The starting design is a 125-residue nanobody that sits against helices and neighboring loops of its target, the ATP-binding protein of an ABC transporter from Eubacteriales. All structures and outcomes here are computed, and none has been measured.

Target sequence: MIELEKIEKIYNAGKATETHALKDINLRIEEGDMVAITGPSGSGKSTLLHIIAGIDSPSSGEYRFCGKLVSDMSDKERCRIRNQKIGMIMQDFGLLGNDTVLRNVCLPEVIGGRYNRKFENKAKEILSAVGLSGLEQKKTNQLSGGQRQRVAIARALAMDAKIIIADEPTGALDSENTDSLMDLLLELNRQGITIIIVSHDPKVAMRCPIRYRIEDGRIE

Starting design: QVQLVESGGGSVQAGGSLRLSCAASGNVRSIRAMGWFRQGPGKEREGVASIWTIFGNTYYTDSVKGRFTISQDNAKNTIYLQMNSLKPEDTAMYFCAGSLSFPYDSFDEDEYDYWGRGTQVTVSS

Numbering is sequential along each chain, not by an antibody scheme. In the binder's CDR2, Phe55 rests on a hydrophobic patch of target Ala129, Leu157 and Leu188. Binder Trp52 and Ile54 pack alongside, while Asn57 and Tyr59 hydrogen-bond to target Glu125. In CDR3, the backbone of Phe102 hydrogen-bonds to target Lys122 and Asp160, and Tyr104 lies against target Lys118, Phe119 and Lys122. Each step edits the best design so far, called the template.

## Step 1: Y59F

Following Y59F, the target is predicted to be bound about as well as by the template. Removing the hydroxyl removes the hydrogen bond to target Glu125, which suggests that this bond contributes little. The template keeps Tyr59.

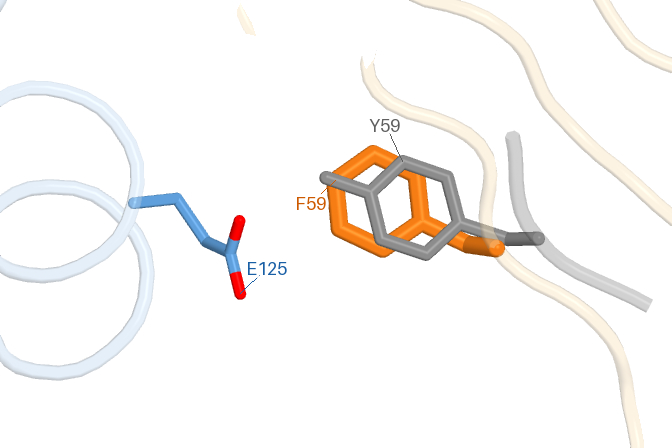
Y59F beside target Glu125, with the old side chain gray, the new one orange and the target's residues blue. Each close-up shows one of several predicted models, with close polar atoms joined by dashes; the text counts only contacts that most of the models share.

## Step 2: F55I

Against the target, the F55I variant performs worse than the template in the prediction. It cannot be placed reliably, but a shorter, branched side chain may cover target Ala129, Leu157 and Leu188 less well than the ring. Phe55 stays.

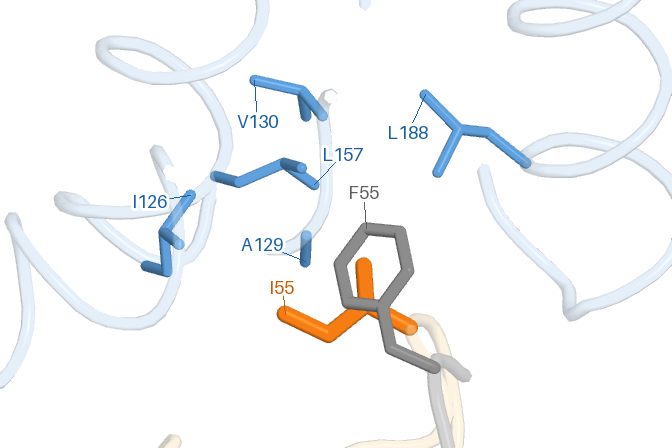
F55I with target Ala129, Leu157 and Leu188.

## Step 3: F55W

The F55W variant shows poorer predicted binding and is set aside. Its position on the target is uncertain. Tryptophan keeps an aromatic surface but adds bulk, so the patch seems to select for size and shape as well as hydrophobicity.

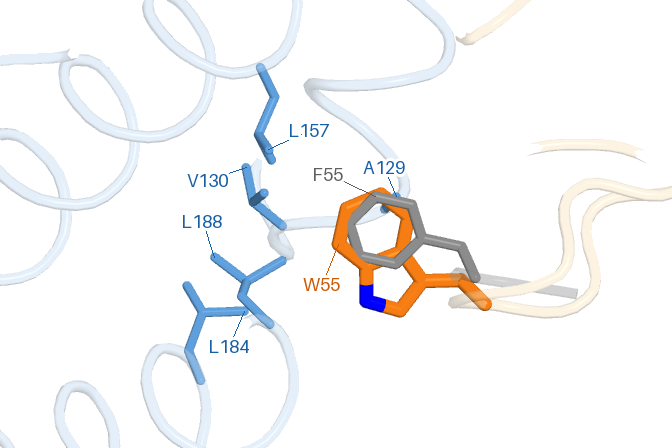
F55W among target Ala129, Val130, Leu157, Leu184 and Leu188.

## Step 4: R32K

R32K is expected to leave the binder holding the target less tightly. Arg32 only grazes target Ala161, Lys162 and Ile193, and the variant has no dependable placement, so the contacts do not explain the loss. Arg32 is retained.

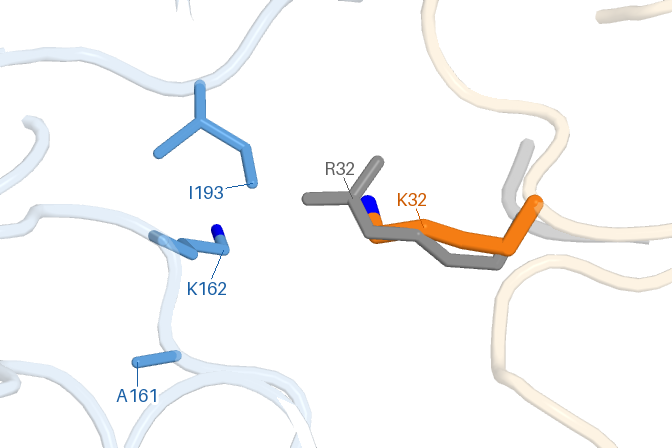
R32K near target Ala161, Lys162 and Ile193.

## Step 5: Y104T

The Y104T variant should, by prediction, bind the target more tightly than the template. Threonine meets the same target residues as tyrosine: Lys118, Phe119 and Lys122. A compact side chain may fit this helix more comfortably, though the contacts reveal no clear cause. Y104T enters the template.

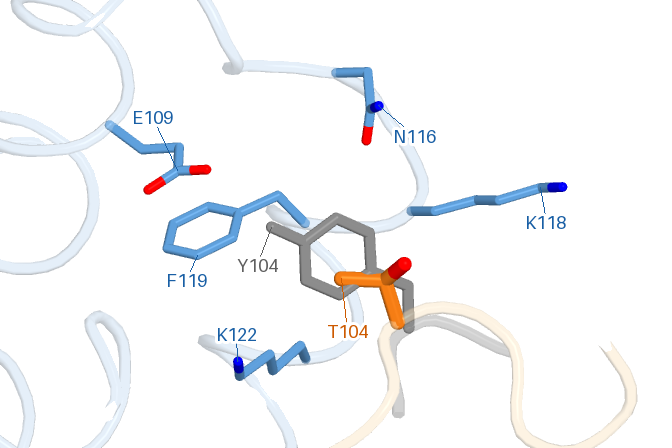
Y104T against target Lys118, Phe119 and Lys122.

## Step 6: F102E

Modeling suggests that F102E greatly loosens binding relative to the template. Besides making its backbone hydrogen bonds, Phe102 leans on target Lys122 and Leu157. The variant finds no convincing fit, perhaps because glutamate brings a charge into a partly nonpolar site beside target Asp160. The edit is dropped.

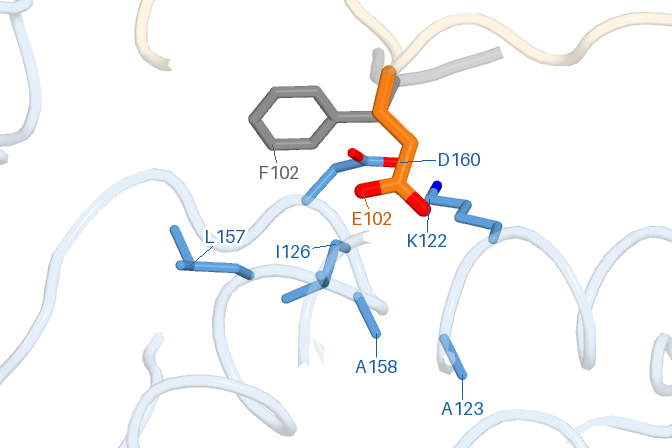
F102E laid onto the earlier design's pose, with target Lys122, Ile126, Leu157 and Asp160.

## Step 7: R29T and Y59L

Following R29T and Y59L, the target is predicted to be bound less well than by the template. Arg29 rests against target Gly32 and Gly192, whereas threonine only brushes Gln191 and Gly192. Binder Tyr59 is by now in slight contact with target Glu125, and leucine makes no lasting contact. The hydrogen bond from binder Asn57 to Glu125 also disappears. Either edit could be responsible, and neither is kept.

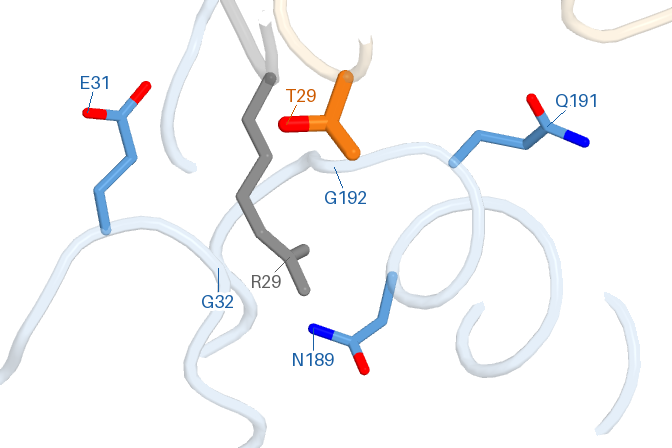
R29T near target Gly32, Gln191 and Gly192.

## Step 8: Y59I and P103L

Against the target, the variant with Y59I and P103L is computed to perform worse than the template. Tyr59 and Pro103 only skim target Glu125 and Lys122, respectively, and the new contacts are uncertain. Losing proline might relax CDR3, but the two effects cannot be separated. Both edits are discarded.

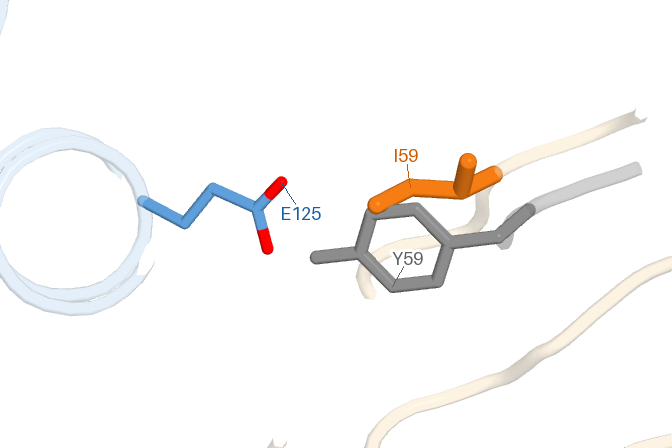
Y59I beside target Glu125.

## Step 9: F102I

The F102I variant shows better predicted binding. Isoleucine preserves the backbone hydrogen bonds to target Lys122 and Asp160 and still lies against Lys122, although the packing with Leu157 is lost. The contacts do not account for the gain, but a ring appears unnecessary here. F102I joins Y104T in the template.

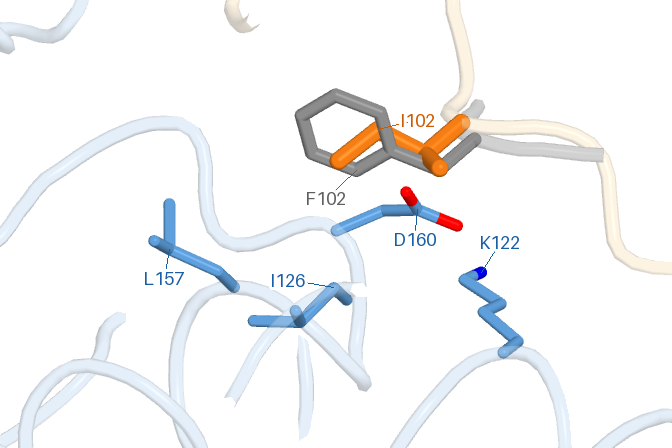
F102I with target Lys122, Ile126, Leu157 and Asp160.

## Step 10: S101D

S101D is expected to leave the binder holding the target far less tightly. Ser101 lightly touches target Asp160 and Lys162, so an aspartate would face both a like and an opposite charge. Repulsion may dominate in this version of the loop, though no reliable pose is available to check. The template is unchanged.

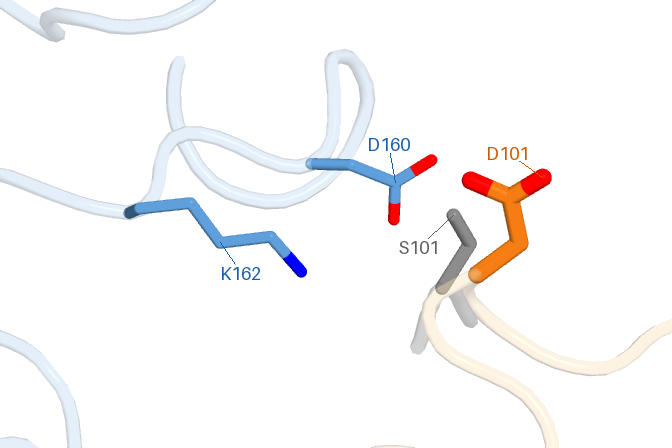
S101D laid onto the earlier design's pose, near target Asp160 and Lys162.

## Step 11: I102N

The I102N variant should bind far less tightly than the template, according to the model. The backbone hydrogen bonds survive, but the side chain no longer packs against target Lys122. Binder Trp52 also loses Lys122, and binder Arg29 loses its hold on target Asn189 and Gly192. New contacts from binder Arg32 to target Ala161 and from binder Thr104 to Lys122 apparently fail to compensate. Together with F102E, this suggests that position 102 needs a nonpolar side chain. Ile102 stays.

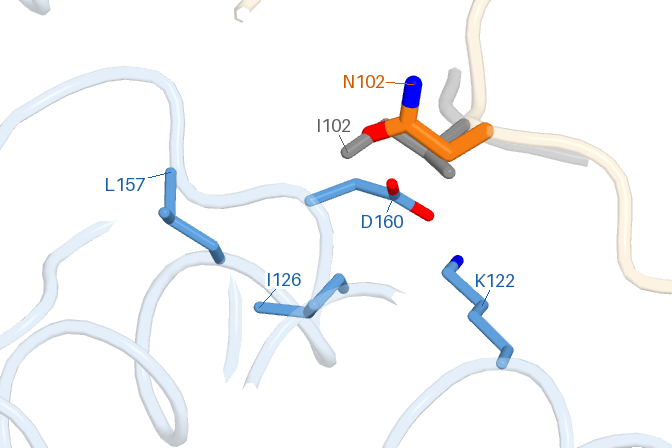
I102N with target Lys122, Ile126, Leu157 and Asp160.

## Step 12: L100T and S101D

The modeled complex suggests that L100T with S101D tightens binding relative to the template. Thr100 keeps leucine's backbone hydrogen bond to target Lys162. Asp101 forms a salt bridge with that lysine while pressing against target Asp160 despite their like charges, and binder Ile102 gains contact with target Ile126.

S101D alone is strongly unfavorable on the same template, so threonine may help the loop present the aspartate to the lysine. L100T is not tested alone, and the gain belongs to the pair. Both edits are carried forward.

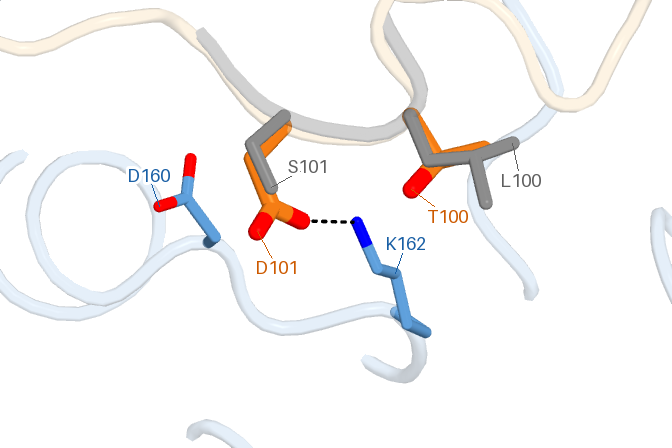
L100T and S101D beside target Asp160 and Lys162.

## Step 13: F55A

Following F55A, the target is predicted to be bound far more weakly than by the template. Packing against target Ala129, Leu157 and Leu188 vanishes, and binder Ile102 loses target Ile126. Binder Ala55 and Ile54 gain backbone hydrogen bonds to target Gln191, and Ile54 reaches target Ile193, but these seem a poor exchange for covering the hydrophobic patch. Phe55 is retained.

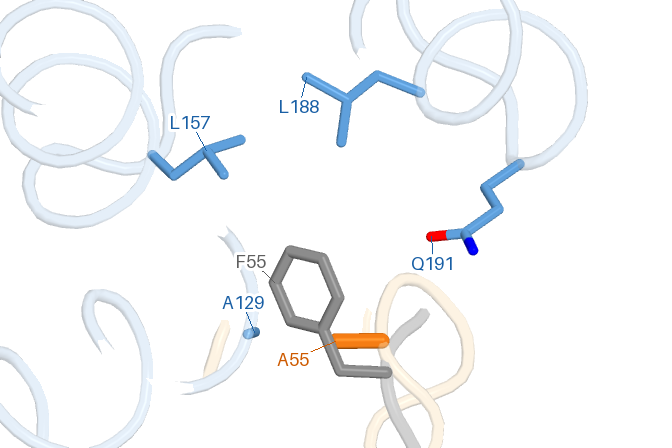
F55A with target Ala129, Leu157, Leu188 and Gln191.

## Step 14: R29Y

Against the target, the R29Y variant performs worse than the template in the model. Tyrosine still rests on target Gly192 but lacks arginine's hydrogen bond to the backbone of target Asn189. That loss may outweigh a new hydrogen bond from binder Asn27 to target Glu31 and added packing of binder Ile54 on target Ile193. Arg29 stays.

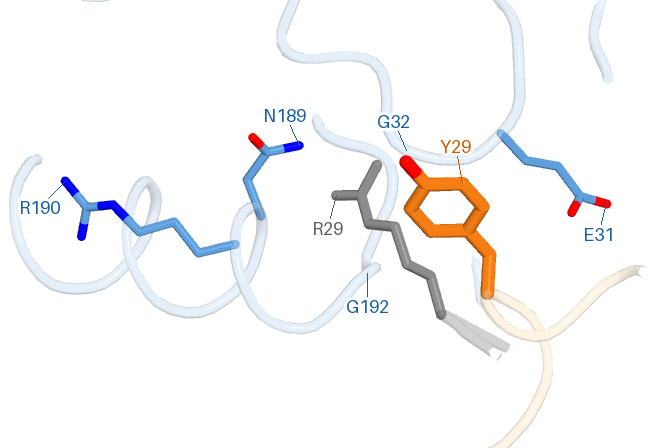
R29Y near target Glu31, Asn189 and Gly192.

## Step 15: T100R

The T100R variant shows much poorer predicted binding and is not kept. Thr100 bonds through its backbone to target Lys162, while the variant cannot be positioned with confidence. A long, positive side chain could repel that lysine or disturb its salt bridge with binder Asp101.

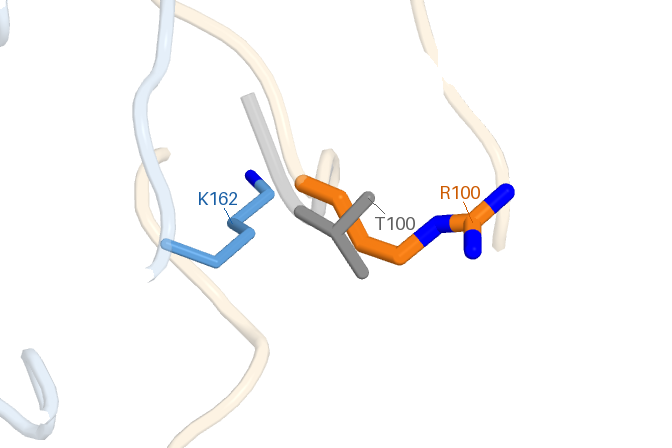
T100R laid onto the earlier design's pose, beside target Lys162.

## Step 16: N57F

N57F is expected to leave the binder with a far weaker grip on the target. No trustworthy pose emerges, but phenylalanine cannot replace the hydrogen bond from Asn57 to target Glu125, and its ring may crowd the helix. The template keeps Asn57.

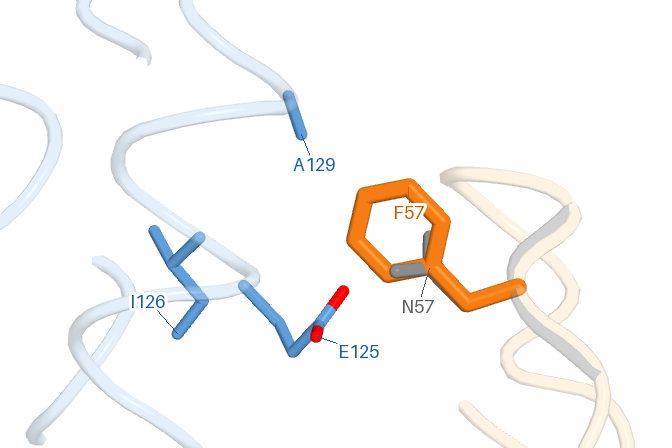
N57F with target Glu125, Ile126 and Ala129.

## The final design

The best design comes from step 12 and carries L100T, S101D, F102I and Y104T. Its predicted binding is far better than that of the starting design, and its interface is modeled with confidence.

Final design: QVQLVESGGGSVQAGGSLRLSCAASGNVRSIRAMGWFRQGPGKEREGVASIWTIFGNTYYTDSVKGRFTISQDNAKNTIYLQMNSLKPEDTAMYFCAGSTDIPTDSFDEDEYDYWGRGTQVTVSS

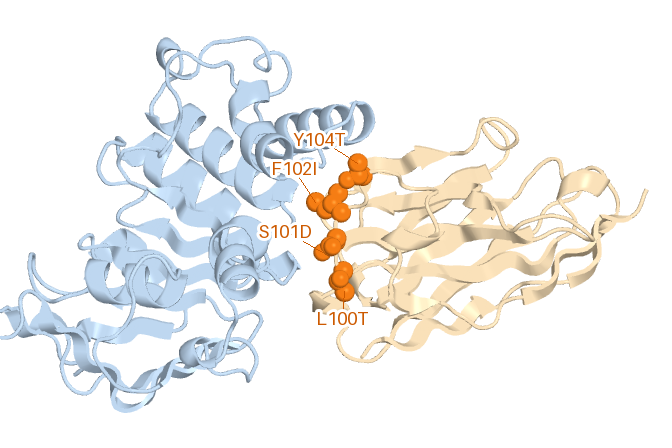
The whole final complex, with the target pale blue, the binder pale orange and the side chains that differ from the start as orange spheres.

## What this target wants from a binder

In CDR2, the predictions favor phenylalanine at position 55 over target Ala129, Leu157 and Leu188, and a small hydrogen-bond donor, Asn57, facing target Glu125. Binder Trp52 packs against target Lys122, Glu125 and Ile126, though no edit tests it. In CDR1, they favor arginine at 29, reaching the backbone of target Asn189, and at 32, against target Ile193.

In CDR3, they favor nonpolar isoleucine at 102, with its backbone bonded to target Lys122 and Asp160, and compact threonine at 104 against target Lys118 and Phe119. Binder Thr100 and Asp101 are favored as a pair that engages target Lys162, and the unedited Asp105 forms a salt bridge with target Lys118.

The predictions disfavor shrinking or enlarging binder Phe55, a polar or charged side chain at 102, a bulky nonpolar ring at 57, arginine at 100, and aspartate at 101 while leucine remains at 100.